Minibinder variants against nitrile-specifier protein 5

The site on nitrile-specifier protein 5 from Pezizomycotina is made of loops that mix basic, acidic and nonpolar side chains. A binder has to cover the nonpolar parts while finding partners for the charges it shields from water. Here the candidate is a helical minibinder of 91 residues. All structures and binding effects below are computed, and none has been measured.

Target sequence: MAKLTAQWRKIGEAQSLQRSSQVVAIAEGQAYVFGGELEPRKPRDNDIHVFGVHERGGPSSFHVSTSPSKHSAPSPRVGSAATTINGKIYIFSGRGGIAMAPIDESGGVWEYTTSTLEWTLLSPSNSSAEAMPEARSFHCLASNGHDTLYLHAGCPEKGRLSDLWAFQISEKTWTKLRPAPEPGRGGTSIAFAGMLLFRMNGYDGKNELGGALDIYDPAEDSWTSHTWAADGQSGPGPRSVATLLPLQIGGKDFLLTMFGERDPSALGHEGAGKMLDDVWAFDLAGKQWHMVEGRGDEGLSREEDRPVARGWFAADSLGTSALVQGGVGETNTRLGDAWLLVLD

Starting binder sequence: MMDAEEIFYALAKIARAEEDMGEELRATFDELRRNYGFSDDHKRQLLELMEDYKEAYDADRNAGGYDDDAEMALRKARRVLFDRLKAFMES

In silico complex, binder last:
Amino acid sequence: MAKLTAQWRKIGEAQSLQRSSQVVAIAEGQAYVFGGELEPRKPRDNDIHVFGVHERGGPSSFHVSTSPSKHSAPSPRVGSAATTINGKIYIFSGRGGIAMAPIDESGGVWEYTTSTLEWTLLSPSNSSAEAMPEARSFHCLASNGHDTLYLHAGCPEKGRLSDLWAFQISEKTWTKLRPAPEPGRGGTSIAFAGMLLFRMNGYDGKNELGGALDIYDPAEDSWTSHTWAADGQSGPGPRSVATLLPLQIGGKDFLLTMFGERDPSALGHEGAGKMLDDVWAFDLAGKQWHMVEGRGDEGLSREEDRPVARGWFAADSLGTSALVQGGVGETNTRLGDAWLLVLD
Amino acid sequence: MMDAEEIFYALAKIARAEEDMGEELRATFDELRRNYGFSDDHKRQLLELMEDYKEAYDADRNAGGYDDDAEMALRKARRVLFDRLKAFMES
């Protein structure tokens, strides 16, 4: 089995980036941070916070630029999801307002155009509520890199979902697809790679889920699964609020999953559970997991060599690298750092 | 001058606090009296809603965040407190 070489590089840290349950998306050498909270049950802002990122690291001088919200921006929210196509960032729903309820925008999809710094609400052409996904949070969103967004799972008004939807951006239409294998879940992750959509992890209201990589084939509207023992040895153990990122390394396709939370706090939303610090790569062709050991810069030691264990963070891929921004650490603090895991 | 949302978050924090928040509570209502003309009856009504919020908060916390009915009751209690506060500020 090929061994993956990896190195952690700290991009920077800022007070304005201290948040959890935000989204991050990379476009044209910049990382865009939106939403999340610093204090529980209080959305921090609806500004766009931007910093530079390169495929192999960050600029020599770290700086965060903040685009203040405009009249037409999405309201402040927590637990949304983002994906990027050609310099545009797409988000759907989340929770917010005084009640911290799922935000109902009648199936609308927000589009942020990075070249103009403007939000646009894409209102669906569908004519009925049953033809559109309901408002939700801690769902996940991915794209095929073209004209299709995939929306999966999350927490609506009550319970947790297992549904799958496609949004055709140019037509502004939702289509309900074959639901994923049960149970319904929040804090799960999806990724699009090799013309397939992959799903793993999450929380069903009772247990963190693991030991299955569910695979959706858009051409057949069907699901299959790859399974392993959920023991943390054959592959990652159960977790929620981690990530799943497509990477291509040496001409081969991989899925990267890392960090996340298990054993939620007895304080619920006011506390932190057990945070994981492991990193795993799934070889799509070989159908095998590899534990990845990310090493810091040789001149650094101790805890500054890599990110602390965390969940509820934001992540995105860039070439052969993965960005990690913010989240909640084991001490229940909202983190304001940004790190790049560089794979070779 | 604090807006309705900022005052709501202050009152909610006071309501759920385990330590004595009497000075913070007095200062907040003095500001509401001074800046928005709040009456003793407005104060009484908000204090009752703050108690309702704390009960819903404690019930959700005691359920560990895994009871949908407790979560929905907490959302309602937050909404009711905010709406009443805002209505009084706008009267």
């Amino acid at each position: 089995m090929a061994k993956l070489t990896a190195q952690w590089r700290k991009i920077g840290e800022a007070q304005s980036l201290q948040r959890s349950s935000q989204v991050v998306a990379i476009a044209e050498g910049q990382a865009y941070v939106f939403g999340g909270e610093l204090e529980p049950r209080k959305p921090r802002d609806n500004d766009i916070h931007v910093f530079g990122v390169h495929e192999r690291g960050g600029p020599s001088s770290f700086h965060v630029s903040t685009s203040p919200s405009k009249h037409s921006a999405p309201s402040p929210r927590v637990g949304s999801a983002a994906t990027t196509i050609n310099g545009k960032i797409y988000i759907f729903s989340g929770r917010g307002g005084i009640a911290m309820a799922p935000i109902d925008e009648s199936g609308g999809v927000w589009e942020y155009t990075t070249s103009t710094l403007e939000w646009t609400l894409l209102s669906p052409s569908n004519s009925s509520a049953e033809a559109m996904p309901e408002a939700r949070s801690f769902h996940c969103l991915a794209s095929n890199g073209h004209d299709t967004l995939y929306l999966h799972a999350g927490c609506p008004e009550k319970g947790r979902l297992s549904d799958l939807w496609a949004f055709q951006i140019s037509e502004k239409t939702w289509t309900k697809l074959r639901p994923a294998p049960e149970p319904g879940r929040g804090g799960t992750s999806i990724a699009f790679a090799g013309m397939l959509l992959f799903r793993m992890n999450g929380y069903d209201g009772k247990n963190e889920l693991g030991g299955a990589l569910d695979i959706y084939d858009p051409a057949e509207d069907s699901w299959t699964s790859h399974t392993w023992a959920a023991d943390g040895q054959s592959g990652p153990g159960p977790r929620s609020v981690a990530t799943l990122l497509p990477l291509q390394i040496g001409g081969k396709d991989f899925l990267l999953t890392m960090f996340g939370e298990r054993d939620p706090s007895a304080l619920g939303h006011e506390g932190a559970g057990k945070m994981l610090d492991d990193v795993w790569a799934f070889d799509l062709a070989g159908k095998q997991w590899h534990m990845v050991e990310g090493r810091g810069d040789e001149g650094l030691s101790r805890e500054e060599d890599r990110p602390v264990a965390r969940g509820w963070f934001a992540a995105d891929s860039l070439g052969t690298s993965a960005l990690v921004q913010g989240g909640v650490g084991e001490t229940n603090t909202r983190l304001g750092d940004a790190w790049l895991l560089v794979l070779d | 001058m604090m807006d309705a949302e900022e005052i709501f978050y202050a009152l909610a924090k006071i309501a759920r606090a385990e330590e004595d928040m009497g000075e913070e509570l007095r200062a907040t209502f003095d500001e509401l009296r001074r800046n928005y003309g709040f009456s003793d009856d407005h104060k009484r009504q908000l204090l009752e809603l703050m108690e309702d919020y704390k009960e819903a908060y404690d019930a959700d916390r005691n359920a560990g965040g895994y009871d949908d009915d407790a979560e929905m009751a907490l959302r309602k209690a937050r909404r009711v407190l905010f709406d009443r506060l805002k209505a009084f500020m706008e009267s």

In the starting model, binder helix 4 runs along the target loops bearing R95, I98, E157 and K158. Helix 1 also meets target I98, helix 3 reaches target R41 and E270, and the loop before helix 4 lies by target Y203. Each step swaps binder residues in the working design, the best variant so far, and is judged against it.

Step 1, Y66R+D69E, leaves predicted affinity about level and is not kept. Loop residue Y66 rests against target Y203 and P264, whereas arginine hydrogen-bonds to the P264 backbone. On helix 4, glutamate preserves the salt bridge from D69 to target K158, as its shared charge would suggest.

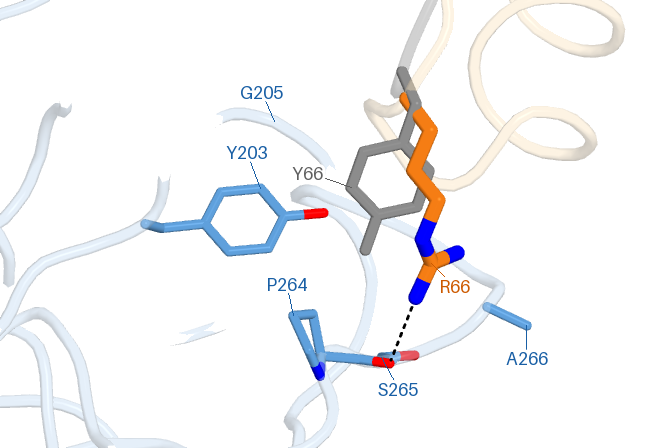
Y66R near target Y203 and P264, with the old side chain gray, the new one orange and target residues blue. These views use one predicted model apiece and draw its polar contacts as dashes; the text counts only contacts that most of the models share.

Step 2, R61K+F82D, gives a poorer predicted binder and is dropped. On helix 3, lysine loses R61's glancing contact with target A266 and L267. Aspartate at 82, on helix 4, still meets target I98, but binder E5 no longer does. A carboxylate against isoleucine may cost more than a new salt bridge from binder D68 to target R160 repays, though neither swap is isolated.

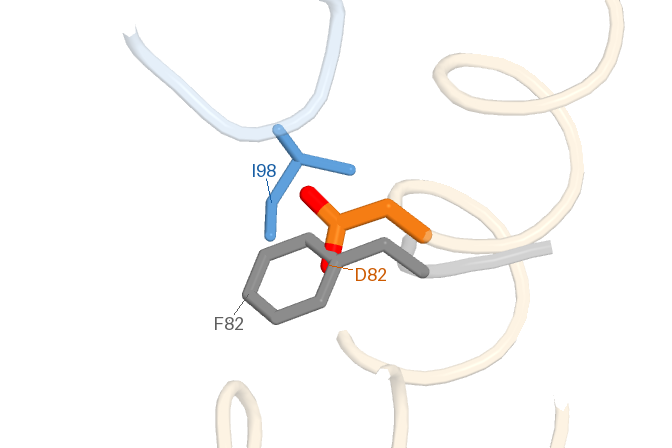
F82D beside target I98.

In step 3, E5W+Y66L brings a predicted loss and is set aside. Tryptophan extends position 5's contact from target I98 to G97, while binder Y9 loses touch with I98. Leucine at 66 holds target Y203 but gives up P264. Crowding along helix 1 or the reduced loop contact could be responsible.

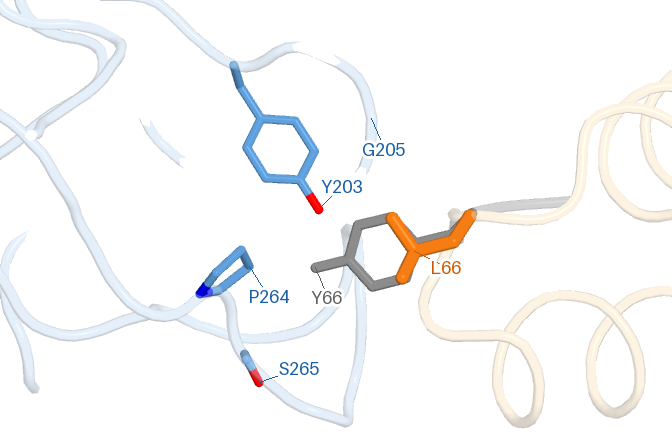
Y66L beside target Y203 and P264.

With R75E in step 4, predicted affinity decreases, so arginine stays. From helix 4, R75 lies against target A99 and A101 and engages target E157 through both a salt bridge and a backbone hydrogen bond, despite the nearby positive charge of target R95. Glutamate pairs with R95 but loses E157 and A101, apparently the more valuable partners.

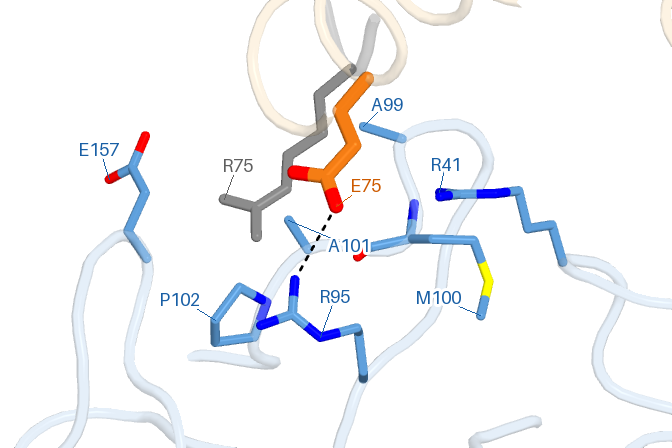
R75E among target R95, A99, A101 and E157.

Step 5, R75V, produces a large predicted loss and is discarded. The binder can no longer be placed reliably on the target. A short, uncharged valine presumably replaces neither arginine's reach nor its bonds to target E157.

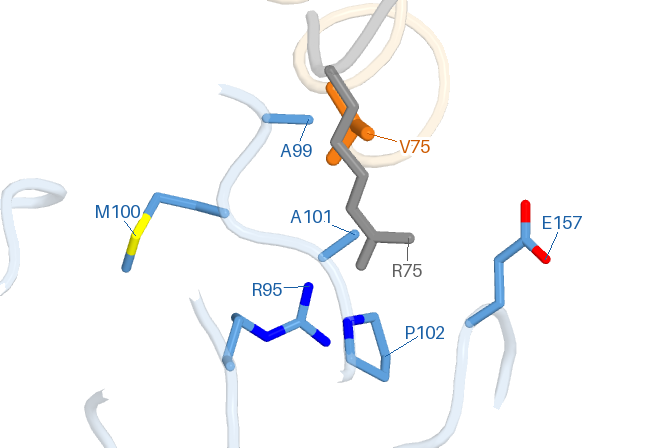
R75V with target R95, A99 and E157.

Step 6, Y66R+A70L, is expected to give a stronger binder, which becomes the working design. Arginine trades tyrosine's packing for light contact with target Y203, G205, D263 and P264. Position 70, on helix 4, has no lasting target contact before or after. Since Y66R brought no gain alongside D69E, leucine may help by stabilizing the binder itself, but the contacts do not explain the result.

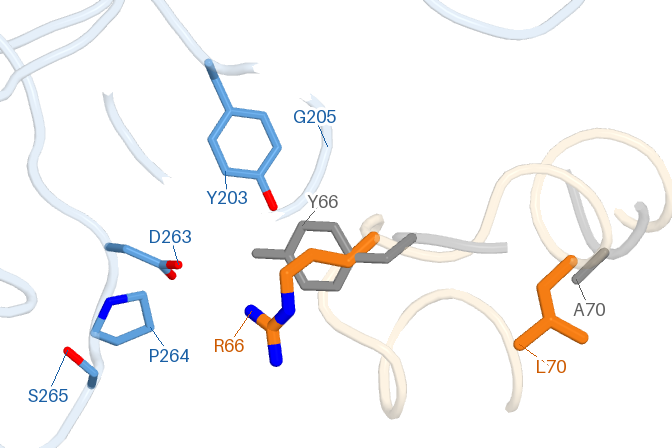
Y66R+A70L with target Y203, G205, D263 and P264.

Step 7, F8I+D60E, is far inferior by the score and is not kept. Beforehand, F8 on helix 1 covers target I98, and D60 on helix 3 forms a salt bridge with target R41. Afterwards the model finds no dependable binding arrangement. Both swaps preserve chemical class, so shape or length probably matters at one or both positions.

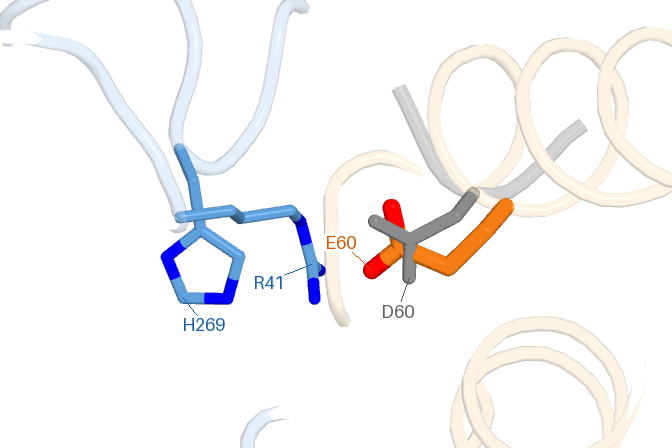
D60E near target R41 and H269.

Step 8, Y9F+R66L, yields a much poorer predicted binder and is also dropped. Phenylalanine retains Y9's contacts with target K42 and I98, and leucine settles against target Y203. Elsewhere, binder M72 shifts from target K158 to E157, binder K13 pairs with target E39, and binder R78 leans onto I98. Losing the hydroxyl or the loop's charge may matter, but these contacts give no clear reason for so large a drop.

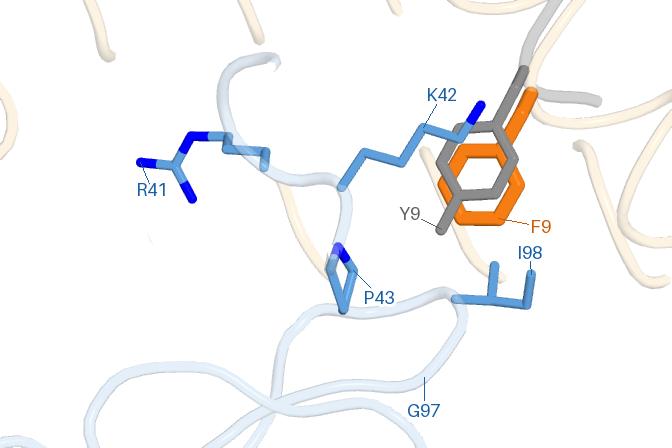
Y9F beside target K42 and I98.

Predicted affinity decreases sharply in step 9, with E5D+Y9V, and the working design stands. Both original helix 1 residues touch target I98, and Y9 also meets target K42. The shorter replacements may fail to span that gap, though the variant's placement is too uncertain to assign contacts.

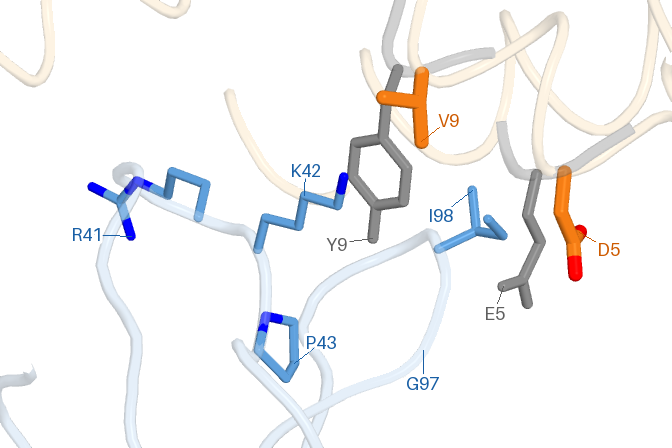
E5D+Y9V with target K42 and I98.

Step 10, E5S, makes no real difference to predicted binding and is not adopted. Serine only grazes target I98, where glutamate lay against it, so that contact seems dispensable. This points toward Y9V in the preceding loss, although aspartate could carry a penalty of its own.

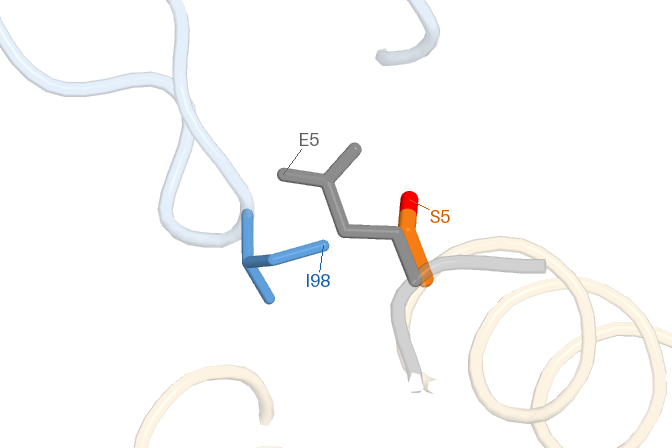
E5S next to target I98.

Step 11, E5D+R78K, is expected to give a weaker binder and is left behind. Aspartate keeps only faint contact with target I98. On helix 4, R78 hydrogen-bonds to the backbones of target R41 and I98. Lysine touches I98 and target A99 but loses those bonds and puts its charge near R41. That is a plausible cause, unproven in a paired swap, and a new hydrogen bond from binder Y57 to target E270 does not rescue the variant.

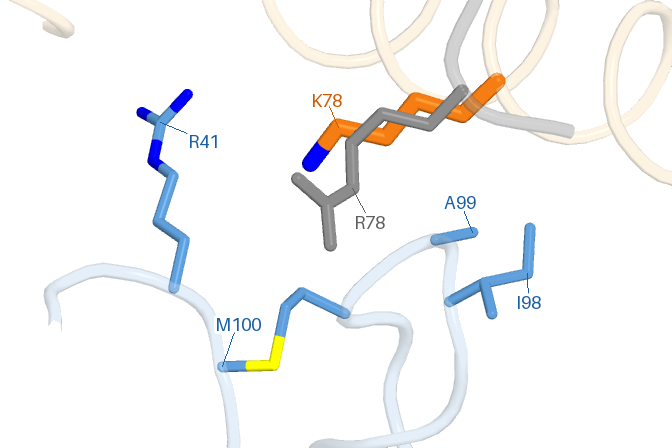
R78K among target R41, I98 and A99.

Step 12, R75K, causes a large predicted loss, and arginine again stays. Lysine remains near the like charge of target R95 without holding target E157 or A99. Binder D68 also loses target K158 and G159, and binder M72 slips from K158 to E157. Positive charge alone appears insufficient, perhaps because arginine's broad guanidinium can bond to a side chain and backbone together.

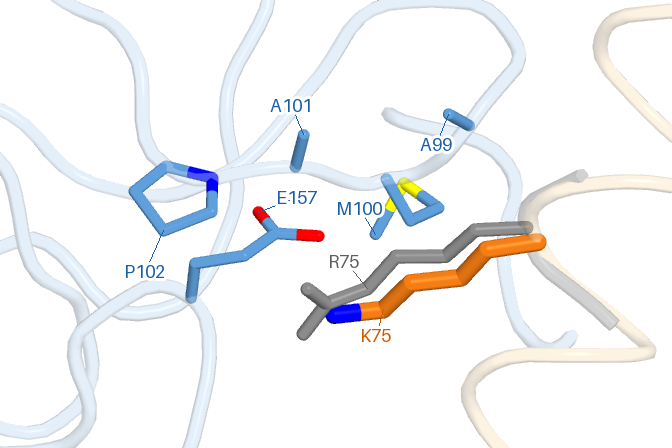
R75K with target A99, A101 and E157.

Step 13, F82V, is about equal by the score and is not carried forward. Valine still touches target I98, and binder R79 gains contact with target A99. A smaller nonpolar side chain seems adequate here.

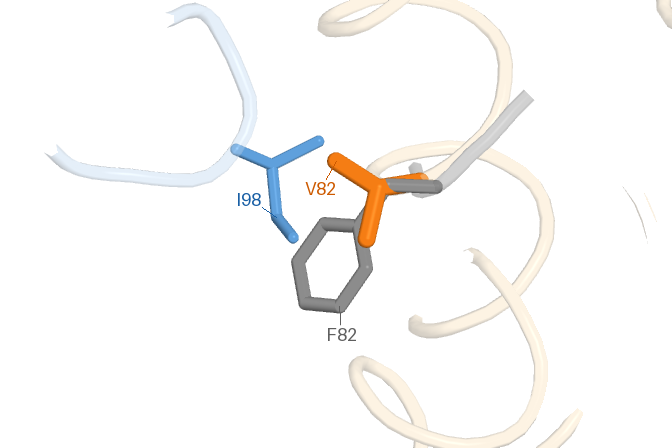
F82V beside target I98.

With R79Q in step 14, predicted affinity increases, and the swap joins the working design. This helix 4 arginine skims target I98, A99 and A101, and glutamine skims just I98 and A99, while binder M72 gains contact with target E157. The direct contacts explain little, but shedding an unpaired positive charge near binder R75 and R78 may reduce repulsion.

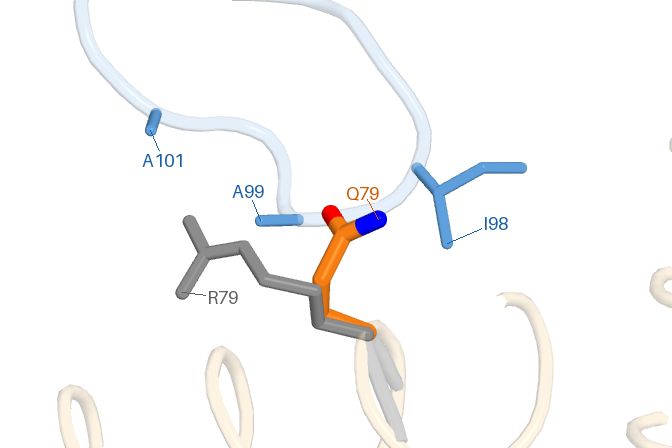
R79Q near target I98, A99 and A101.

Step 15, D58L+M72I, delivers a predicted gain, and both swaps are kept. Position 58, on helix 3, stays off the target with either residue. Isoleucine at 72 rests on target K158, where methionine rested on E157. The stiffer side chain may suit lysine's hydrocarbon stem, or leucine may favor the helix more than aspartate does, but their shares cannot be separated.

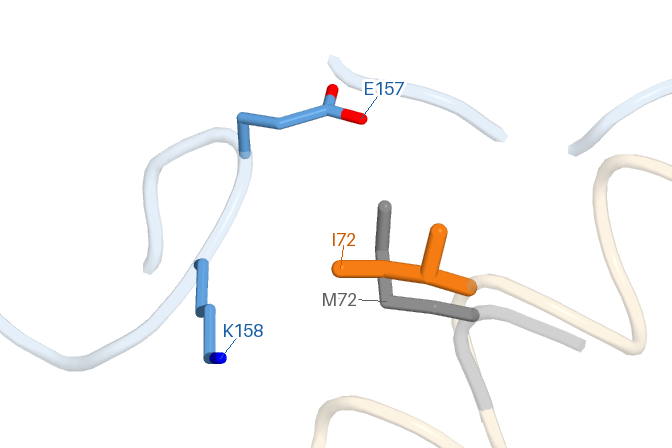
M72I beside target E157 and K158.

Step 16, Y57F+F82Y, leaves predicted binding essentially unchanged, and neither swap is retained. The ring at 57 still meets target E270 and the ring at 82 still meets target I98, suggesting that the hydroxyls matter little.

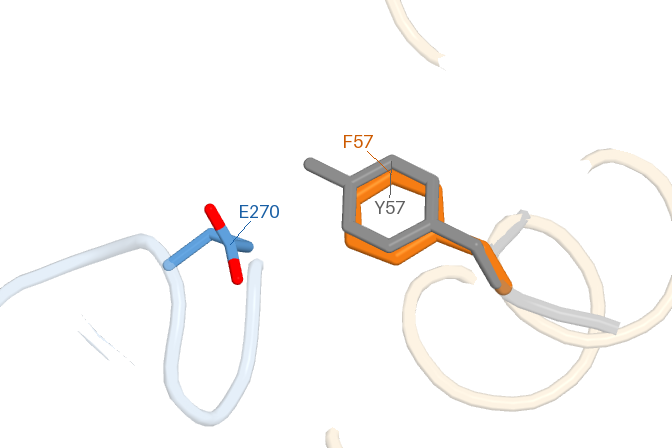
Y57F beside target E270.

Step 17, Y57F alone, is likewise level by the score and is not adopted. Contact with target E270 persists, which supports a role for the ring over its hydroxyl and implies that F82Y is roughly neutral too.

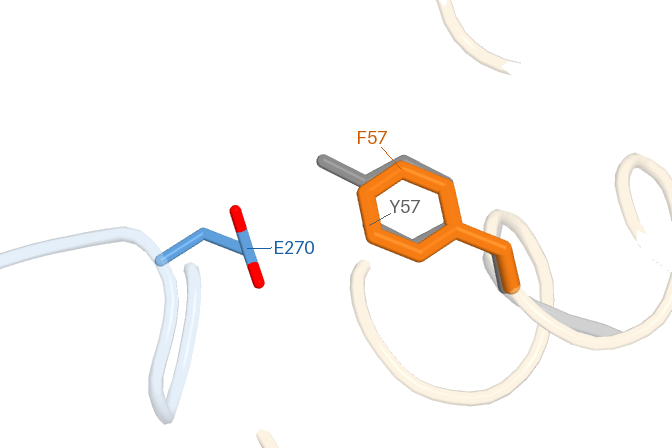
Y57F as a single swap, with target E270.

The best design overall is the one from step 15, carrying D58L+Y66R+A70L+M72I+R79Q. It is a far better predicted binder than the start, and its interface is modelled with confidence. In that model, binder R66 hydrogen-bonds to target Y203 and the K206 backbone, and binder Q79 to the backbone of target A99.

Final binder sequence: MMDAEEIFYALAKIARAEEDMGEELRATFDELRRNYGFSDDHKRQLLELMEDYKEAYLADRNAGGRDDDLEIALRKARQVLFDRLKAFMES

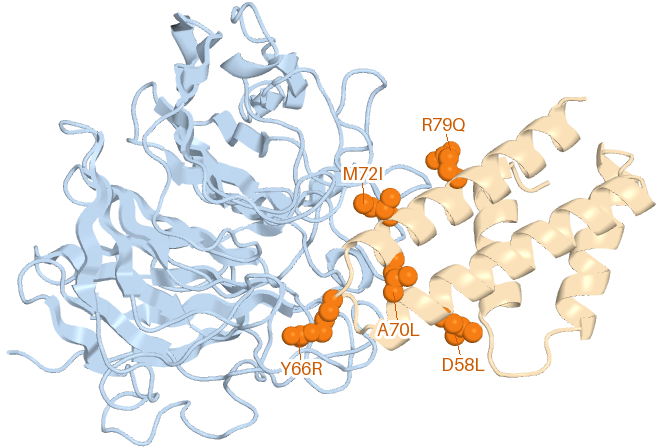
The whole final complex, with the target pale blue, the binder pale orange and side chains that differ from the start as orange spheres.

The predictions favor a binder anchored through helix 4. Arginine at 75, bonded to target E157, is the clearest requirement, since glutamate, valine and lysine all lose ground. Arginine also seems preferred at 78, where it bonds to the target backbone. The best model pairs binder D60, D69 and E71 with target R41, K158 and R95 respectively, and sets binder D68 against target K158 and G159, though none of these acids is tested alone.

Around target I98 and K42, the predictions favor keeping binder F8 and Y9, on the evidence of paired swaps, with a nonpolar or aromatic residue at 82 and glutamine over arginine at 79. They also favor R66 together with L70, and I72 together with L58. Position 5 tolerates serine, and 57 accepts tyrosine or phenylalanine. Beyond replacing R75, the swaps to avoid are those seen only in losing pairs, notably aspartate at 82, leucine at 66, glutamate at 60 and lysine at 78.